# A helical minibinder against ribosomal protein uL29

A phenylalanine stood out at one end of the binding site on the target, large ribosomal subunit protein uL29 from Candidatus Paceibacterota. From this ring, the site ran back along a helical surface of hydrophobic residues and arginines. Variants of a 91-residue minibinder were compared at this site, each against the parent sequence, meaning the best design up to that step. All structures and effects on binding came from computation, not experiment.

Target sequence: MKQNDIRKLHELESLDLAQKLSELRRSFVSLRLQKFAGKLTNQAQVSHLAKDIARVLTVMKEKTKVIA

Starting binder: SEEELEAIDRRFKAIFVGRMKELLDLYDAKIQEKIDSGRYSLEEIVAAQDRIDGAMLDAIDEMANLDPAEPEAFDRLEAVTDRLEAFIRNQ

The two are predicted to dock like this:
């Protein structure tokens, strides 16, 4: 995820982040299913999406820490 | 024969992928319900997502490690996806 995209995540409200996380996790499961079916040609897509999920979780933790 | 084994493998994968796509829709609905209700904190919603994600990924790994030609493979597929559905619904 690009630095500019990370900055945009910090601007999202907590519920918007929860929805973004849901979208990324659905995509991740879908890629894992494509891999299972032998249809995934770029394994790096799985790794990239896992990193995006981790970044959203980090931003959510930072927002919870600030708000609490 | 080799062709029969390949056909069994394709059918097994198609059935599992199809069932998992239905469960992804259930998962999305479950999480949206929690968000819309206003009764759950962000932390509780994320925890529910983590539990469901883990269960779905574990099911994928379990099916990837099965030999579809084994006599009980399709029964195991049904059992795993039924358990996963019940798990998601109870979150």
């Amino acid at each position: 995820m690009k630095q500019n995209d990370i900055r945009k995540l910090h601007e999202l409200e907590s519920l918007d982040l929860a929805q973004k996380l849901s979208e990324l996790r659905r995509s991740f499961v879908s890629l894992r299913l494509q891999k299972f079916a032998g249809k995934l040609t770029n394994q790096a897509q799985v790794s990239h999406l896992a990193k995006d999920i981790a970044r959203v979780l980090t931003v959510m933790k930072e927002k919870t820490k600030v708000i609490a | 024969s080799e062709e029969e084994l390949e056909a069994i493998d394709r059918r097994f994968k198609a059935i599992f992928v199809g069932r998992m796509k239905e469960l992804l829709d259930l998962y999305d609905a479950k999480i949206q319900e929690k968000i819309d209700s206003g009764r759950y904190s962000l932390e509780e919603i994320v925890a529910a997502q983590d539990r469901i994600d883990g269960a779905m990924l574990d099911a994928i790994d379990e099916m990837a490690n099965l030999d579809p030609a084994e006599p009980e493979a399709f029964d195991r597929l049904e059992a795993v996806t039924d358990r996963l559905e019940a798990f998601i619904r109870n979150q």

In the starting model, target F36 lay among F12, K13, F16 and V17 of binder helix 1 and M63 and A64 of helix 2. Binder aspartates formed salt bridges along the middle of the site: D25 and D28 with target R26, D50 and D53 with target R25, and D61 with target R32. At the far end, binder L42 and V46 rested against target M60.

## The aromatic end and the middle of the site

The first step combined V17I and M63V, and predicted affinity fell. Both new side chains still touched target F36, and I17 also reached target A37, but binder F16 lost contact with target L33. The pair may have disturbed the fit around the ring, although their effects could not be separated.

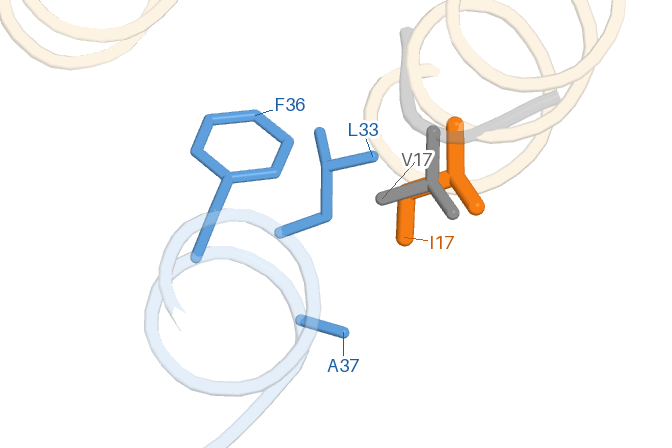
Binder substitution V17I, with the old side chain in gray, the new one in orange, and target L33, F36 and A37 in blue. The close-ups each come from a single predicted structure, whose polar contacts are dashed; the discussion ignores those that don't recur across predictions.

With I60Q, the modelled interaction became much weaker. Like the isoleucine, the glutamine lay against target L33, and it added hydrogen bonds to target R32 and the backbone of V29. These apparently did not repay the cost of placing an amide, which is well solvated in water, in a hydrophobic spot.

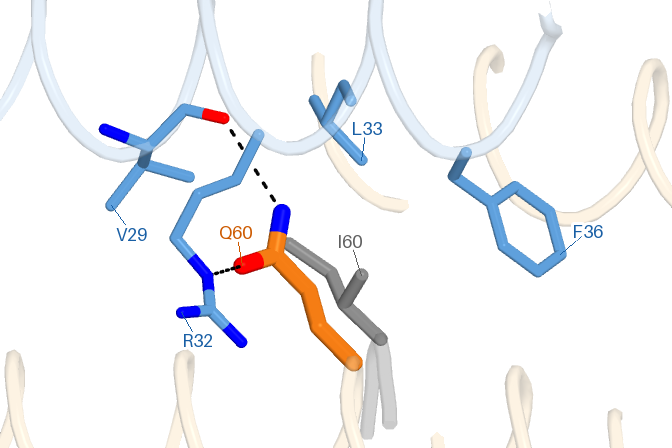
Binder substitution I60Q beside target V29, R32, L33 and F36.

Together, F16I and Q49Y were predicted to weaken binding greatly. In the parent sequence, F16 covered target L33 and F36, while Q49 lay along target L21 and R25 and hydrogen-bonded to the backbone of A18. The variant could not be placed reliably on the target, so which interactions suffered was unknown.

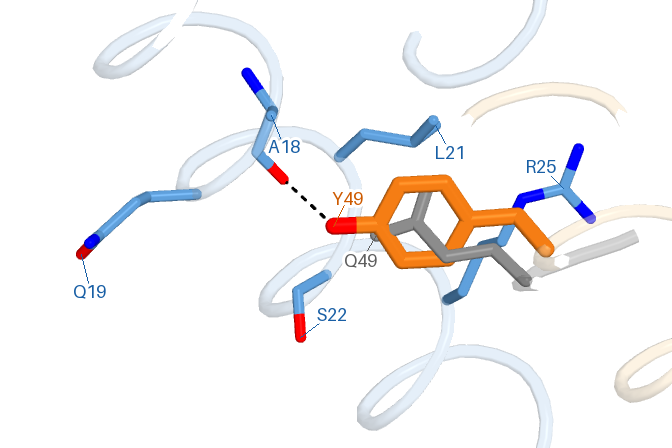
Binder substitution Q49Y with target A18, Q19, L21, S22 and R25.

## The two ends of binder helix 2

L42Q was expected to reduce affinity. The leucine had touched target S14 and M60, whereas the glutamine met target L15 and hydrogen-bonded to Q19. Farther away, binder D25 lost its salt bridge to target R26, suggesting that the polar side chain had shifted the binder's seating.

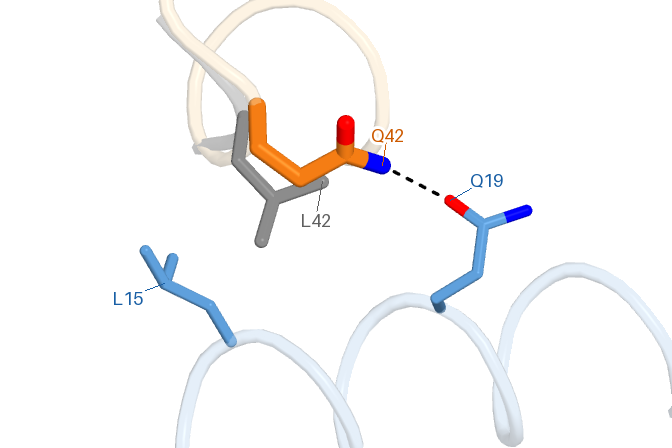
Binder substitution L42Q near target L15 and Q19, with the old binder laid onto the new pose.

The next step paired I31T with V46W, and the modelled interaction weakened. Binder position 31 had no lasting contact in either form. Binder V46 had nestled against target L21 and M60, but the tryptophan only grazed A18, Q19 and S22, and neighbouring binder residues L42 and Q49 each lost some packing. The indole was plausibly too bulky, though it was not tested alone.

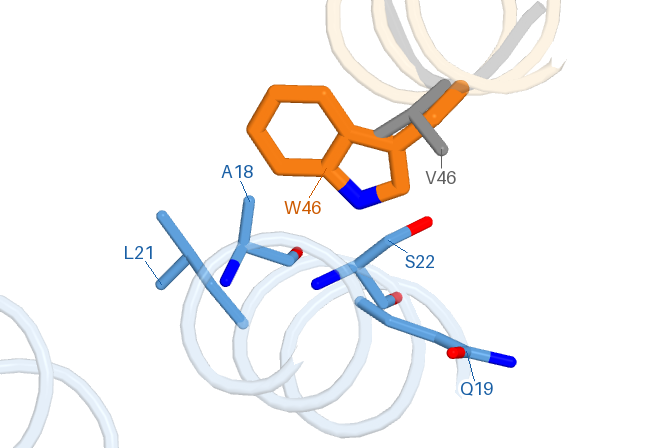
Binder substitution V46W with target A18, Q19, L21 and S22, the old binder superimposed on the new pose.

Under L42N, predicted affinity fell. The asparagine stayed beside target S14 but gave up M60, and the bridge from binder D25 to target R26 again disappeared. An amide of either length thus seemed a poor match for this largely nonpolar corner.

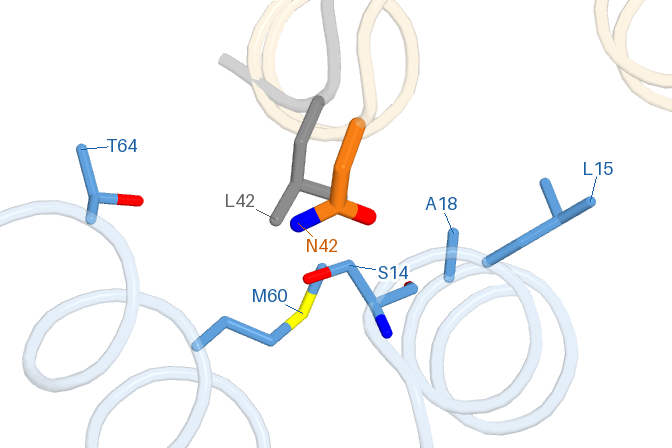
Binder substitution L42N among target S14, L15, A18, M60 and T64.

I35V and D50T together left predicted affinity about where it was, and the parent sequence was retained. The shorter valine no longer reached target L15, and the threonine replaced a salt bridge to target R25 with a hydrogen bond. Neither original contact appeared essential.

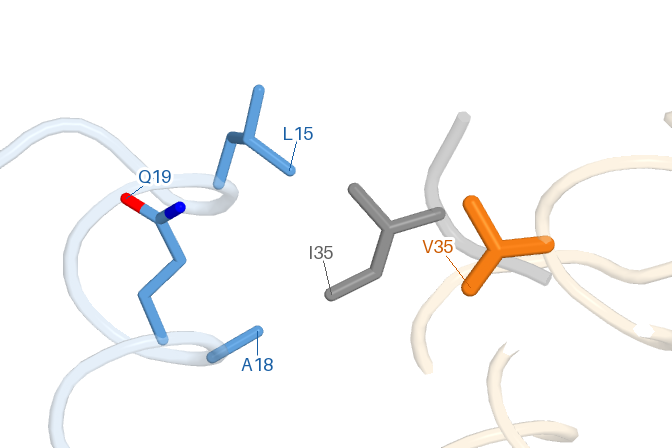
Binder substitution I35V near target L15, A18 and Q19.

Combining I60Q with A64R was expected to reduce affinity sharply. No dependable model of the complex emerged. Binder A64 had sat against target F36, where a long, charged side chain might fit badly, but I60Q had already been very costly alone, so the arginine's share was uncertain.

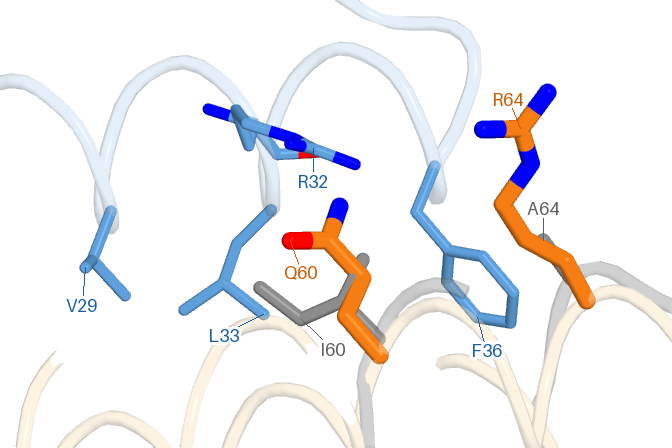
Binder substitutions I60Q and A64R with target V29, R32, L33 and F36.

L42A was predicted to strengthen binding greatly, and this variant became the parent sequence. The alanine kept target S14 and exchanged M60 for L15. Elsewhere, binder I35 gained contact with target Q19, while binder Q49 reached target S22 and hydrogen-bonded to R25. A small nonpolar side chain probably allowed the helices to settle together in a way that leucine and the amides had not.

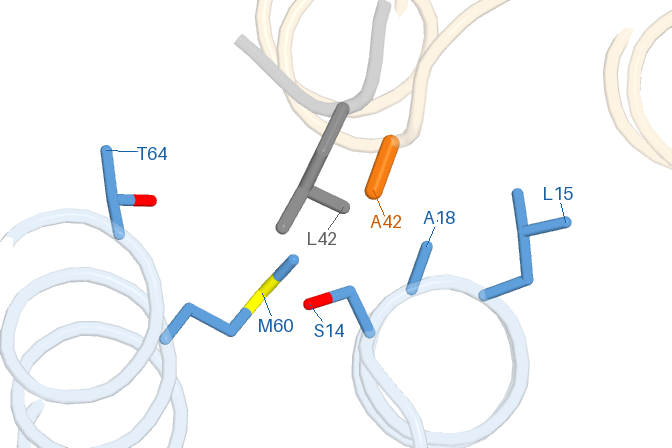
Binder substitution L42A among target S14, L15, A18, M60 and T64.

## Binder helix 1 and the outer surface

When L24W and Q49R were introduced, the modelled interaction became weaker. The tryptophan kept the leucine's packing with target R26 and V29 and added S30, but the backbone hydrogen bond to R26 was lost. The arginine gave up the glutamine's hydrogen bonds and brought a positive charge near target R26, which also lost its bridge to binder D25. Repulsion was a likely contributor, although the bulk of the tryptophan could also have mattered.

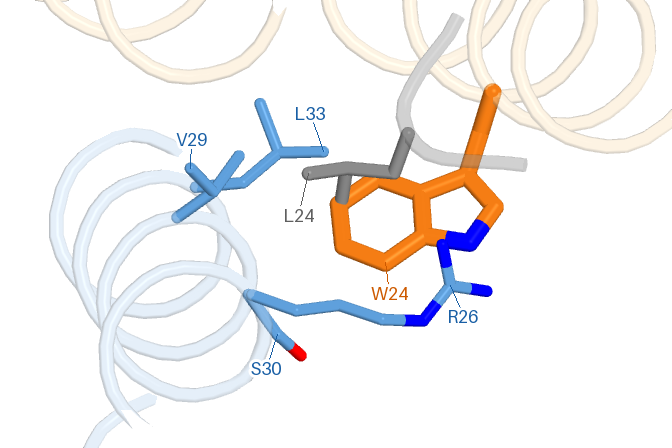
Binder substitution L24W beside target R26, V29, S30 and L33.

E70N, in a binder loop, and R83E, in helix 3, made no appreciable difference to predicted binding and were not kept. Neither position engaged the target steadily before or after. A hydrogen bond from binder E43 to target T64 disappeared at no evident cost.

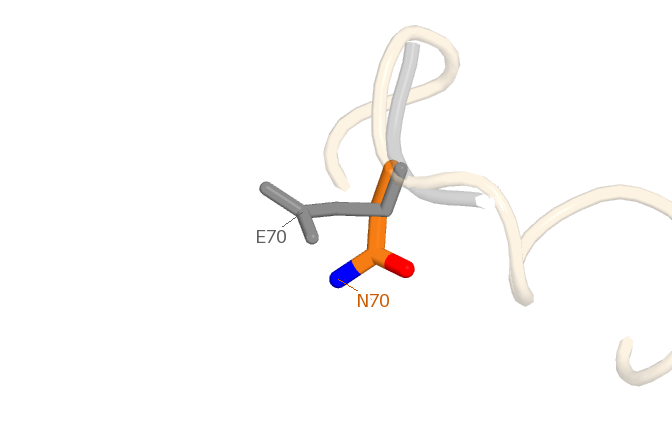
Binder substitution E70N, with no target residue close enough to be drawn.

With F16L and Q32E, predicted affinity fell steeply. The leucine retained target F36 but not L33, and binder F12 and V17 both came away from that ring. The glutamate lacked the hydrogen bond that binder Q32 had made to target Q19. The larger, aromatic F16 may have held the binder's hydrophobic cluster together, but this step did not isolate it.

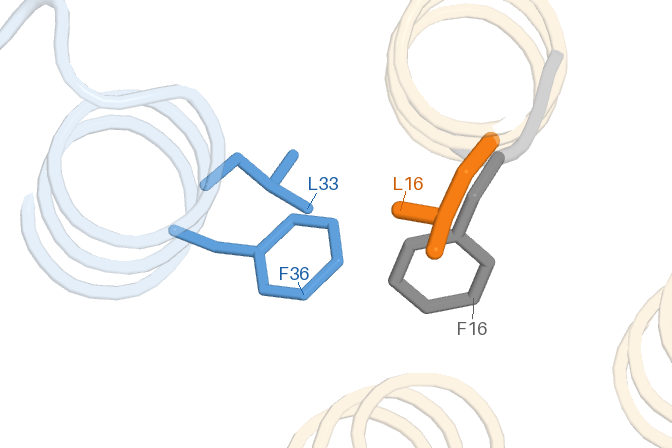
Binder substitution F16L against target L33 and F36.

N65A left the modelled interaction essentially unchanged and was not carried forward. Although adjacent to binder A64, this position made no persistent contact with the target as either asparagine or alanine.

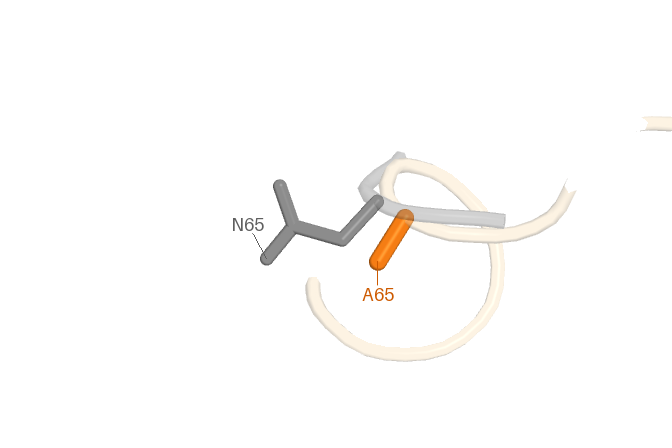
Binder substitution N65A, with no target residue near enough to appear.

## The target helix from S14 to V29

A42M with Q49Y was predicted to weaken binding greatly. The methionine touched target L15 but no longer S14. The tyrosine packed and hydrogen-bonded at target S22, abandoning the glutamine's contacts with A18, L21 and R25, and binder helix 1 lost its contacts with target Q19. Both substitutions added bulk, which may have wedged this end of the interface apart.

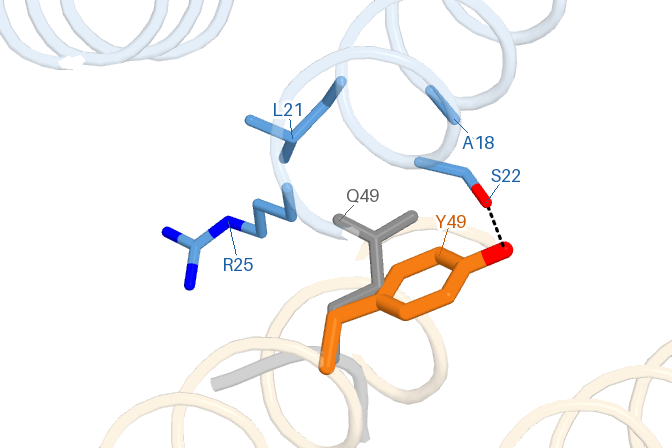
Binder substitution Q49Y with target A18, L21, S22 and R25.

After the single substitution A42E, predicted affinity dropped sharply. The alanine had fitted against target S14 and L15, but the variant gave no trustworthy binding arrangement to compare. A longer, charged side chain presumably conflicted with this position's preference for something small and nonpolar.

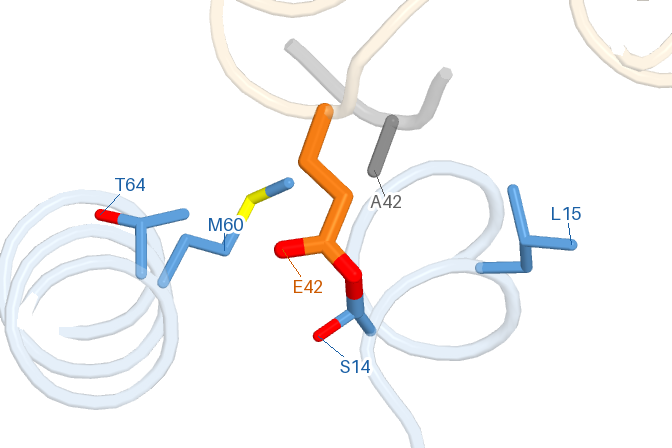
Binder substitution A42E near target S14, L15, M60 and T64.

I35L and D53V were together expected to enhance affinity, and both entered the parent sequence. The leucine met target Q19, as the isoleucine had. The valine surrendered a salt bridge to target R25 but still lay against that residue and now reached V29. Binder Y27 also engaged target S22 and R26, and binder L24 reached target S30. Broader packing may have outweighed the lost ion pair, although neither substitution could be credited alone.

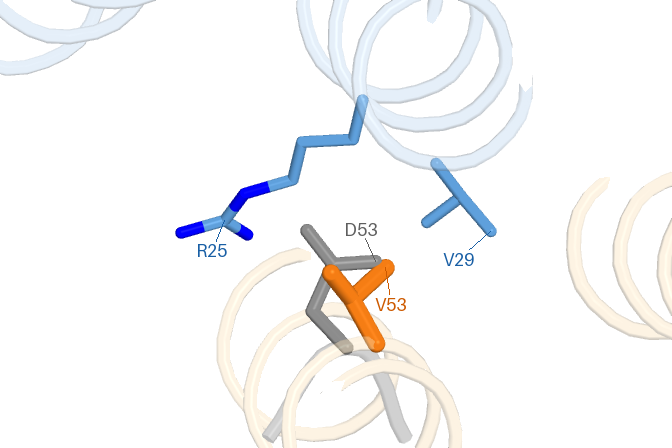
Binder substitution D53V beside target R25 and V29.

Q49Y on its own weakened the modelled interaction. The tyrosine preserved packing with target L21, S22 and R25 but lost the hydrogen bonds to R25 and the A18 backbone. Binder Y27 switched its hydrogen bond to the backbone of target S22. The glutamine's amide therefore seemed to supply polar contacts that a rigid ring could not, in keeping with the poorer predictions for every variant that replaced it.

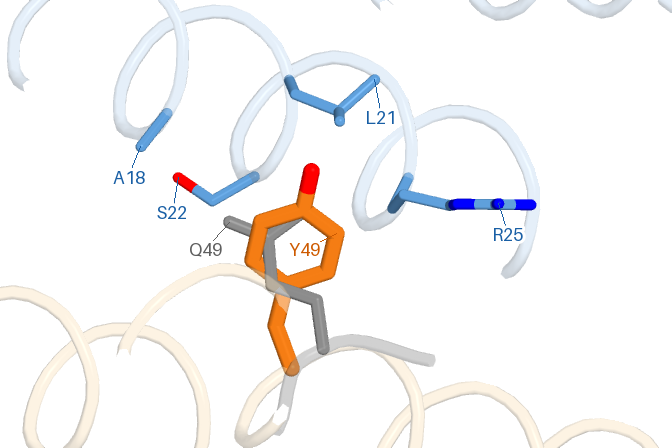
Binder substitution Q49Y alongside target A18, L21, S22 and R25.

## The interface as a whole

The best design carried L35, A42 and V53 in place of I35, L42 and D53. Its interface was modelled with confidence, and its predicted affinity was far above that of the starting binder.

Final binder: SEEELEAIDRRFKAIFVGRMKELLDLYDAKIQEKLDSGRYSAEEIVAAQDRIVGAMLDAIDEMANLDPAEPEAFDRLEAVTDRLEAFIRNQ

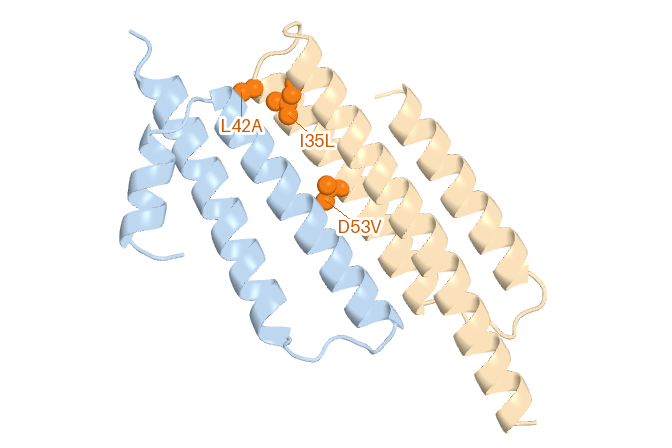
The whole final complex, with the target in pale blue, the binder in pale orange, and side chains that differ from the start as orange spheres.

The predictions favored a binder with hydrophobic ends and a middle that mixed polar contacts with close packing. Single substitutions gave the clearest preferences: a small nonpolar residue at binder position 42 against target S14 and L15, a hydrogen-bonding glutamine at 49 between target A18 and R25, and a hydrophobic residue at 60 against target L33. Paired substitutions suggested, less firmly, an aromatic residue at binder position 16 over target L33 and F36, compact valines at 46 and 53, and leucines at 24 and 35. Binder D25, D28 and D61 remained paired with target arginines but were never varied, while the charges at binder positions 50 and 53 appeared dispensable.

The models disfavored polar or bulky side chains at binder position 42, glutamine at 60 and tyrosine at 49, and probably also a large ring at 46 or a positive charge near target R26. Substitutions away from the interface offered no predicted gain.